# Varying a Minibinder Against a Clostridial Metal Uptake Regulator

The surface covered by this binder consisted of two helices, nearby loops and a short piece of strand on an Fe2+/Zn2+ uptake regulation protein from Clostridia. It offered exposed hydrophobic side chains bordered by charged ones. All structures and binding outcomes described here were computed, not measured.

Target sequence: MQEQRYSRQREAILENLKNRYDHPTAMELYLSVREDIPNLSLGTLYRNLTLLRDSGKIISLTLGGEEHFDANTNQHYHFKCTSCGRYFDLPSGPLDSSVTARCLGDFKGRAEGYSLIFYGKCEECLKHLSVSNNKDNN

Starting binder, 69 residues: SELREFLFGFRNARLRKEFLALYRELRKDFEAAIRDAEDEEERERLRRFFPQTFRQLVRYFARLAERES

In silico complex, binder last:
């Protein structure tokens, strides 16, 4: 009974993540899922996010000490706009094996995966900041 | 005190009311989750998770207030 209820709530969380591309924080996800599950507690959200991440059904991305969640577990890249805070999915395939080999260098471990995220200004924010290069002028 | 400073500067009465109601609910959830944790390892993870979530709540409502101003 309780495990069946958790499974239903876990599926609702996963489906919410699958239908969005903004890579929500835990709080944004909580608020969104509560529209369909008003009795969802934060503790239940935490437990289900942990299960989904540990089972490989979602990934998390950390930027500035803040965790964001993504249901797209295929290799792809992300862009975080440092002005507006939005995440963007980038078209991608796996990096060429020679590129990943160069990144690993002399490290003797076996890589089983990687993640790649760019930081900068998105197109919309660049339109508003004609002097963006001067912002970092020392 | 950061919560008090945020609330003091928060002029949208509707959003302030919504924030306070949700903040109180989430405090109850945190207390219950800590009480019901199976072991100290889970309690420690919850102690890290919930404060981050409260900070996210503050930022979320701050952004909403900026959009409506």

The binder lay against the target with its second and third helices. From helix 2, L26 and D29 met target L42, and E25 formed a salt bridge with target R34. Helix 3 placed R45, L46 and F49 against target Y46, and T53, Q56 and L57 against target M27.

Each trial altered the current lead, initially the starting binder, and replacements were carried forward only when they improved the prediction.

## Trial 1: F49->G

The F49->G variant was predicted to bind much less strongly than the current lead. Binder F49, on helix 3, had packed against target A26, L42 and Y46. With glycine, no reliable pose emerged. Glycine removes the whole side chain and tends to destabilize helices, and either effect could have contributed.

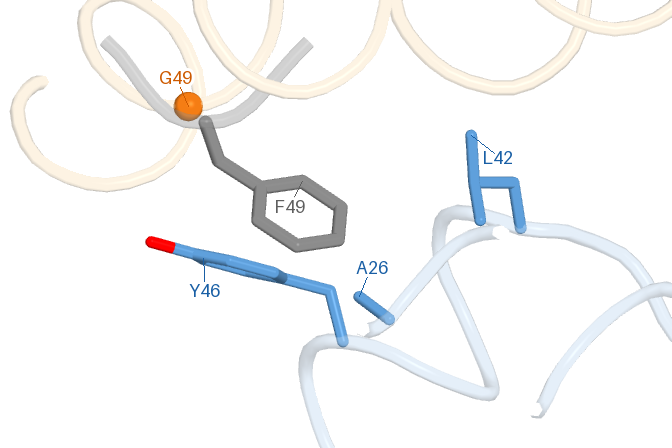
Binder F49->G beside target A26, L42 and Y46, with the old side chain gray, the new residue orange and target residues blue. Only one of the repeated predictions is pictured each time, with dashes for its possible hydrogen bonds; the text follows the consensus of the predictions, so the two can differ.

## Trial 2: F49->Y

The predicted outcome for F49->Y, relative to the current lead, was a large loss of binding. Tyrosine kept the contact with target Y46 but not those with A26 and L42. The binder shifted, and despite new contacts from its F30 and T53, its D29 and R45 lost their hydrogen bonds to the target. The added hydroxyl may have been hard to accommodate in this largely nonpolar site.

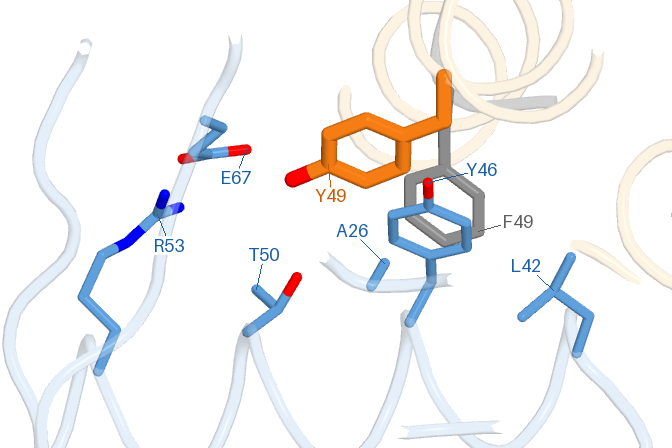
Binder F49->Y with target A26, L42, Y46, T50, R53 and E67.

## Trial 3: F49->L

Introducing F49->L sharply decreased the binder's predicted affinity. The modelling could no longer place the binder with confidence. Leucine is hydrophobic and favors helices, so the ring's reach and flat shape were probably what had suited target A26, L42 and Y46.

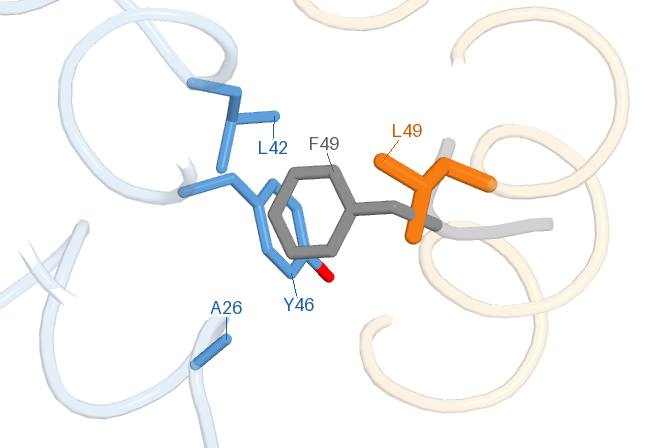
Binder F49->L with target A26, L42 and Y46.

## Trial 4: F50->A

The F50->A variant was expected to bind less strongly. Binder F50 had packed against target L42, whereas alanine made no lasting contact. The neighboring F49 also lost target A26 and L42, and binder R45 lost its hydrogen bond to target Y46. The ring at 50 may therefore have helped seat this whole stretch of helix 3.

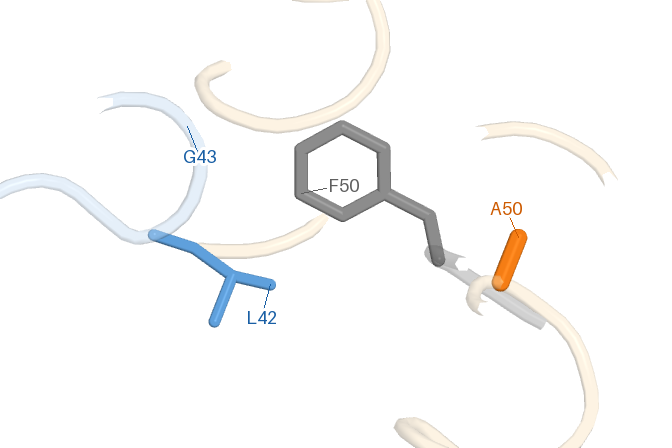
Binder F50->A with target L42 and G43.

## Trial 5: R45->F

For R45->F, the computed outcome was a large loss of binding. Binder R45, on helix 3, had hydrogen-bonded to target Y46, and without it no dependable pose was found. Phenylalanine cannot form that bond, which suggested a need for a long polar side chain here.

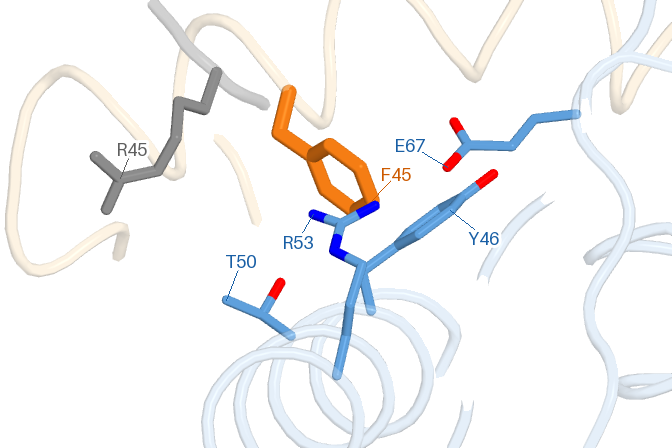
Binder R45->F with target Y46, T50, R53 and E67.

## Trial 6: A32->R/Y60->H

Introducing A32->R/Y60->H increased the predicted affinity, and this variant became the current lead. Binder position 32, on helix 2, had no stable target contact before or after. On helix 3, the smaller, more polar H60 rested on target L31 as tyrosine had. The contacts did not explain the gain, and neither replacement could be credited separately.

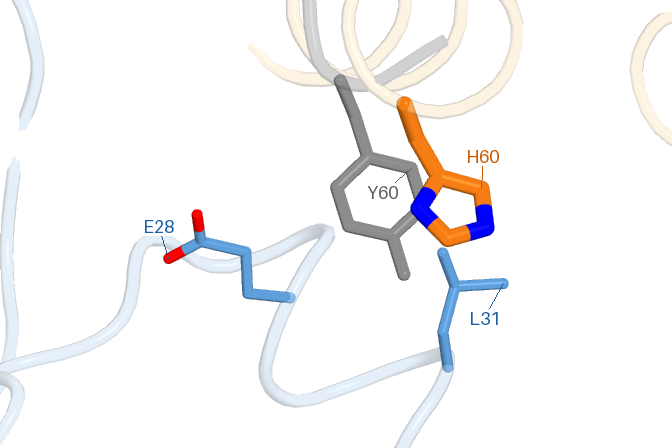
Binder Y60->H with target E28 and L31.

## Trial 7: F49->W

The F49->W variant was predicted to bind less strongly than the current lead. Tryptophan touched target Y46 but missed A26 and L42. Binder F50 left target L42, and binder R45 lost its hydrogen bond. Like tyrosine, tryptophan is larger and more polar than phenylalanine, and it apparently fitted the site less well.

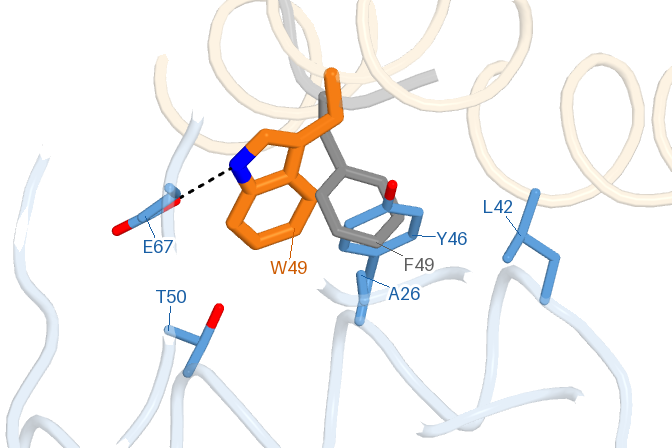
Binder F49->W with target A26, L42, Y46, T50 and E67.

## Trial 8: L26->Y

The predicted binding outcome for L26->Y was a gain, and it joined A32->R/Y60->H in the current lead. On helix 2, leucine had touched target Y30 and L42, while tyrosine touched only L42. Elsewhere, binder L22, D29 and Q52 gained packing against target L31, L42 and E66, respectively, while binder F49 and T53 eased away from L42. The larger ring may have helped by adjusting how both helices sat on the target.

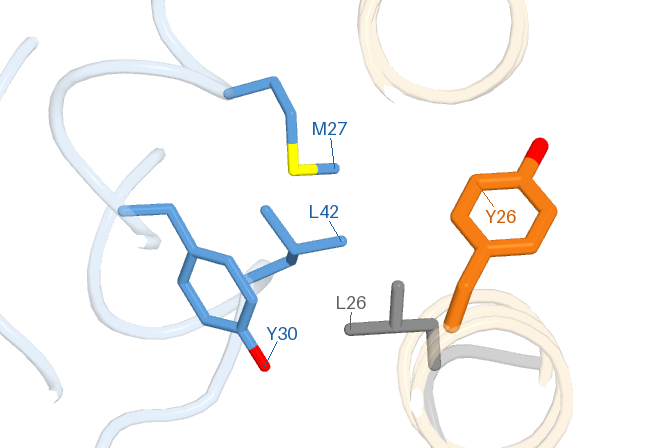
Binder L26->Y with target M27, Y30 and L42.

## Trial 9: Y26->I/T53->N

Introducing Y26->I/T53->N greatly decreased the predicted affinity. Binder I26 met target M27 and Y30 instead of L42. On helix 3, T53 had only grazed target A26, M27 and L42, whereas N53 pressed against the last two. Binder D29 and F50 lost their packing on target L42, and binder R45 its hydrogen bond. This trial alone could not divide the loss between the replacements.

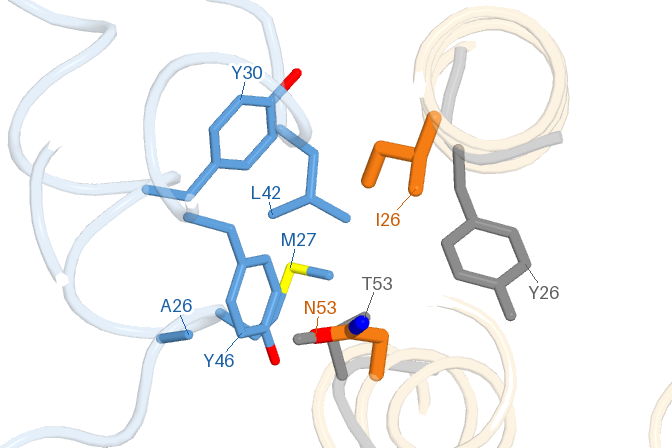
Binder Y26->I/T53->N with target A26, M27, Y30, L42 and Y46.

## Trial 10: Y26->I/L46->I

The Y26->I/L46->I variant was expected to bind less strongly. Binder I26 kept target L42 and added Y30, and I46, on helix 3, lay against target Y46 as leucine had. Binder F49, F50 and T53 gained contacts, but D29 lost its packing on target L42, and binder Q52 left target E66 and the backbone of E67. The rearrangement seemingly cost more than it supplied.

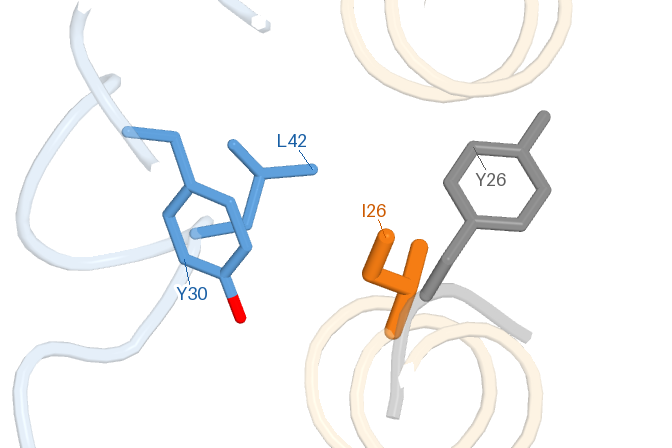
Binder Y26->I with target Y30 and L42.

## Trial 11: L46->I

For L46->I alone, the computed outcome was a large loss of binding. Isoleucine still packed against target Y46, and binder E25 and T53 even gained contacts, so the contacts offered no explanation. Isoleucine branches close to the backbone and may have suited the helix less well than leucine.

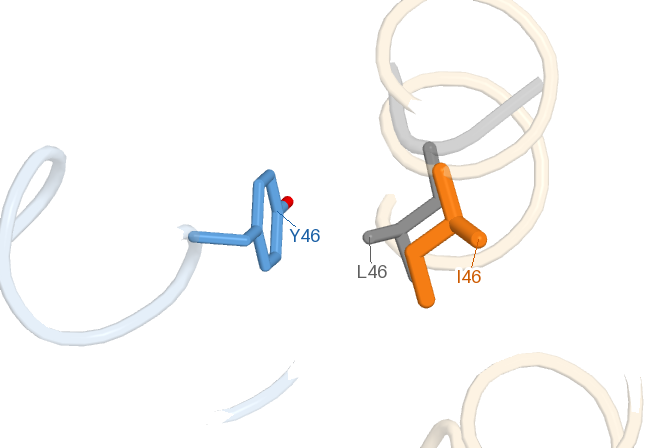
Binder L46->I with target Y46.

## Trial 12: D36->E/T53->N

Introducing D36->E/T53->N sharply lowered the predicted affinity. No trustworthy pose was obtained. Binder D36, on helix 2, had made no persistent target contact, and glutamate preserved its charge. Asparagine at 53, facing target A26, M27 and L42, was the likelier cause, though it was not isolated here.

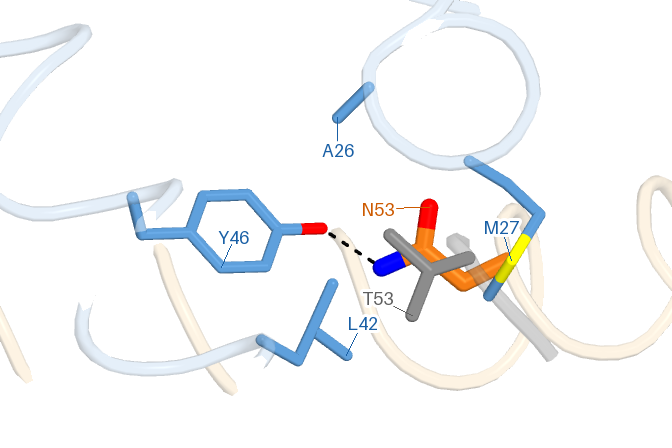
Binder T53->N with target A26, M27, L42 and Y46.

## Trial 13: T53->N

The T53->N variant was predicted to bind much less strongly. Asparagine packed against target M27, while binder D29 lost its packing on target L42 and binder Q52 lost target E66 and E67. This replacement was thus sufficient for a large loss, perhaps because its polar amide fitted poorly where threonine had lightly touched nonpolar side chains.

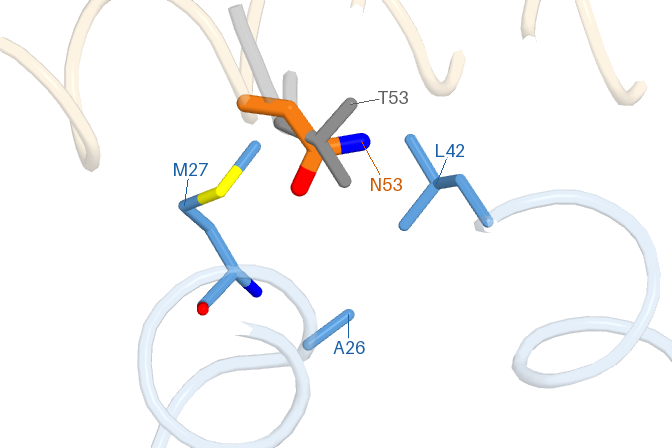
Binder T53->N with target A26, M27 and L42.

## Trial 14: A33->V/T53->N

The predicted outcome for A33->V/T53->N was a large loss of binding. Binder A33, on helix 2, had just brushed target G43, and the variant had no convincing pose. Valine might have crowded that spot, but its effect could not be separated from that of T53->N.

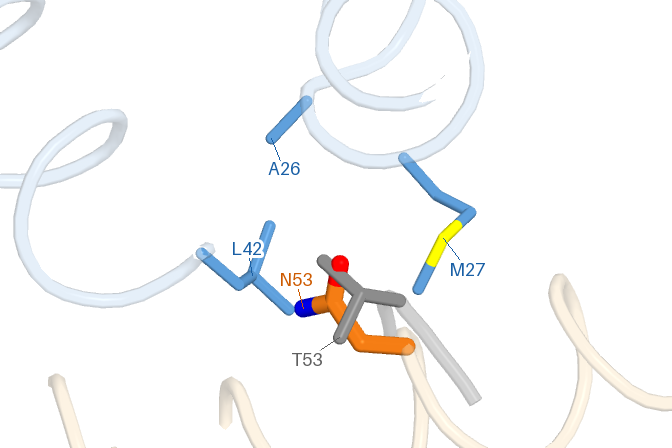
Binder T53->N with target A26, M27 and L42.

## Trial 15: E66->A

Introducing E66->A into the binder left its predicted affinity about the same, and the current lead was retained. The binder's E66, distinct from the target's E66, sat near the end of helix 3. Neither glutamate nor alanine held a target contact there, so the charge appeared dispensable.

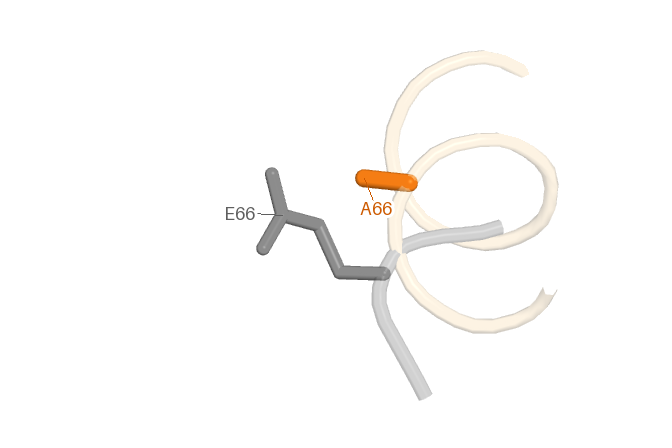
Binder E66->A, with no target residue close enough to be drawn.

## Trial 16: Y26->I

The Y26->I variant was expected to bind much less strongly. Isoleucine touched target M27, Y30 and L42, more partners than tyrosine had. However, binder L22 lost target L31, and binder D29 and F50 lost their packing on target L42, which supported the idea that tyrosine helped position its neighbors. Y26->I and L46->I each fared worse alone than together, so their effects did not simply add.

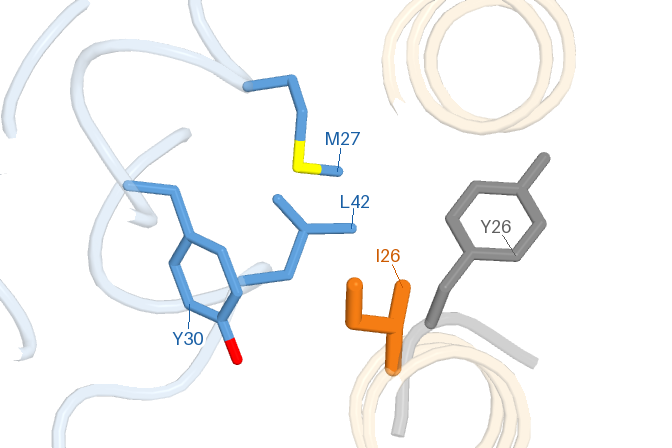
Binder Y26->I with target M27, Y30 and L42.

## Trial 17: E31->R

The predicted binding outcome for E31->R was essentially a tie, leaving the current lead in place. Binder position 31, on helix 2, had no sustained target contact with either charge, which probably explained its tolerance. Binder Q52 stopped packing against target E66 at no evident cost.

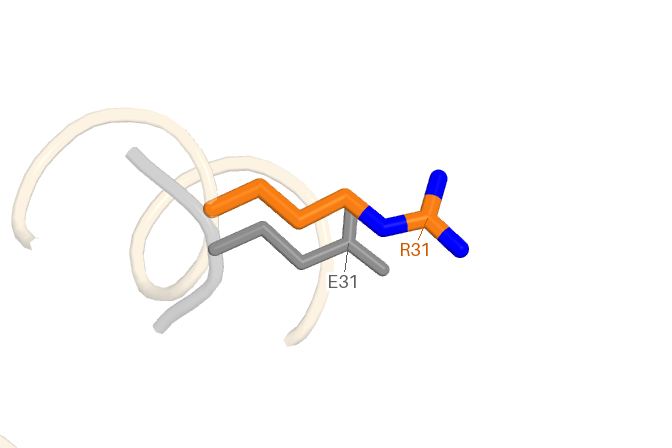
Binder E31->R, with no target residue near enough to be shown.

## Trial 18: T53->N/Q56->L

Introducing T53->N/Q56->L greatly decreased the predicted affinity. Binder Q56, on helix 3, had hydrogen-bonded to target T25 and the backbone of M27. Leucine packed against both and against target E66, but could make neither bond. Binder N53 took over a bond to that backbone, yet binder D29 and Q52 lost the same contacts as with T53->N alone. The effect of Q56->L itself remained unresolved.

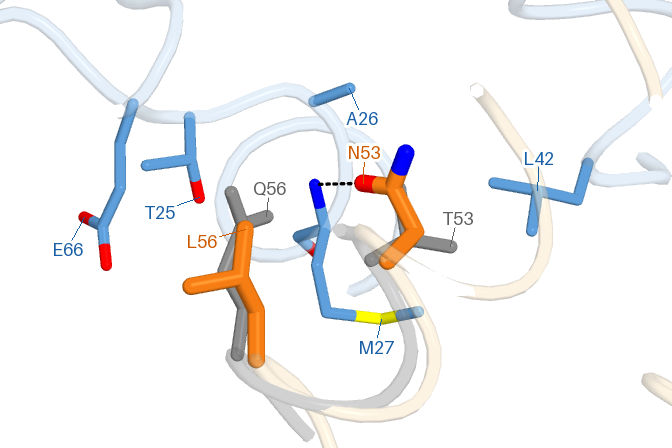
Binder T53->N/Q56->L with target T25, A26, M27, L42 and E66.

## Trial 19: Y26->T

The Y26->T variant was predicted to bind less strongly. Threonine touched target Y30 instead of L42. Binder F49 and T53 moved onto target L42 and binder E42 formed a salt bridge with target R47, while binder Q52 lost its packing on target E66. Like leucine and isoleucine, threonine may have lacked the bulk to seat helix 2 as tyrosine did.

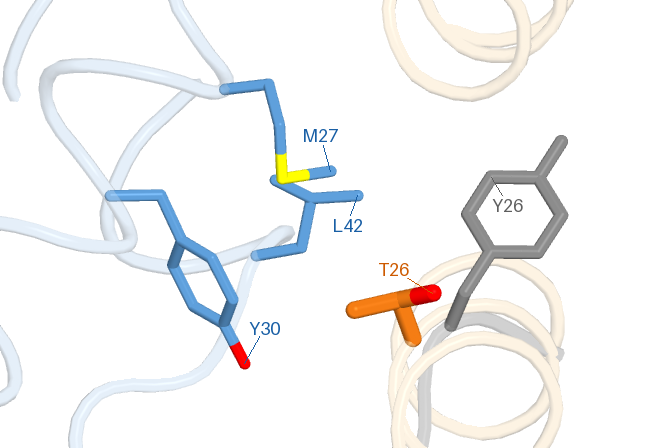
Binder Y26->T with target M27, Y30 and L42.

## What the target wants from a binder

The best design came from trial 8 and carried L26->Y/A32->R/Y60->H. It had a confidently modelled interface and was predicted to bind much more strongly than the starting binder.

Final sequence: SELREFLFGFRNARLRKEFLALYREYRKDFERAIRDAEDEEERERLRRFFPQTFRQLVRHFARLAERES

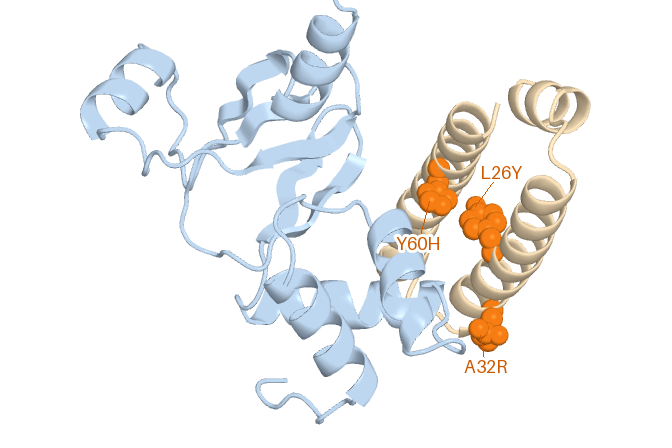
The final complex, with the target pale blue, the binder pale orange and side chains that differ from the start shown as orange spheres.

The predictions favored closely fitted nonpolar packing around target A26, L42 and Y46. On the binder, this meant phenylalanine at 49 and 50, tyrosine at 26 and leucine at 46. They also favored arginine at 45, hydrogen-bonded to target Y46, and threonine over asparagine at 53. R32 and H60 were favored as a pair.

Polar contacts surrounded this center. Binder E25 and R59 formed salt bridges with target R34 and E66, while binder D29, Q52 and Q56 hydrogen-bonded to the target backbone at L42, E67 and M27. None of these binder residues was varied alone. Away from the interface, binder positions 31 and 66 each tolerated a change of charge.

The predictions disfavored glycine, leucine, tyrosine or tryptophan at binder position 49, alanine at 50, phenylalanine at 45, asparagine at 53, isoleucine at 46, and isoleucine or threonine at 26. Even conservative replacements were costly in this central region, and additional contacts did not by themselves bring stronger predicted binding.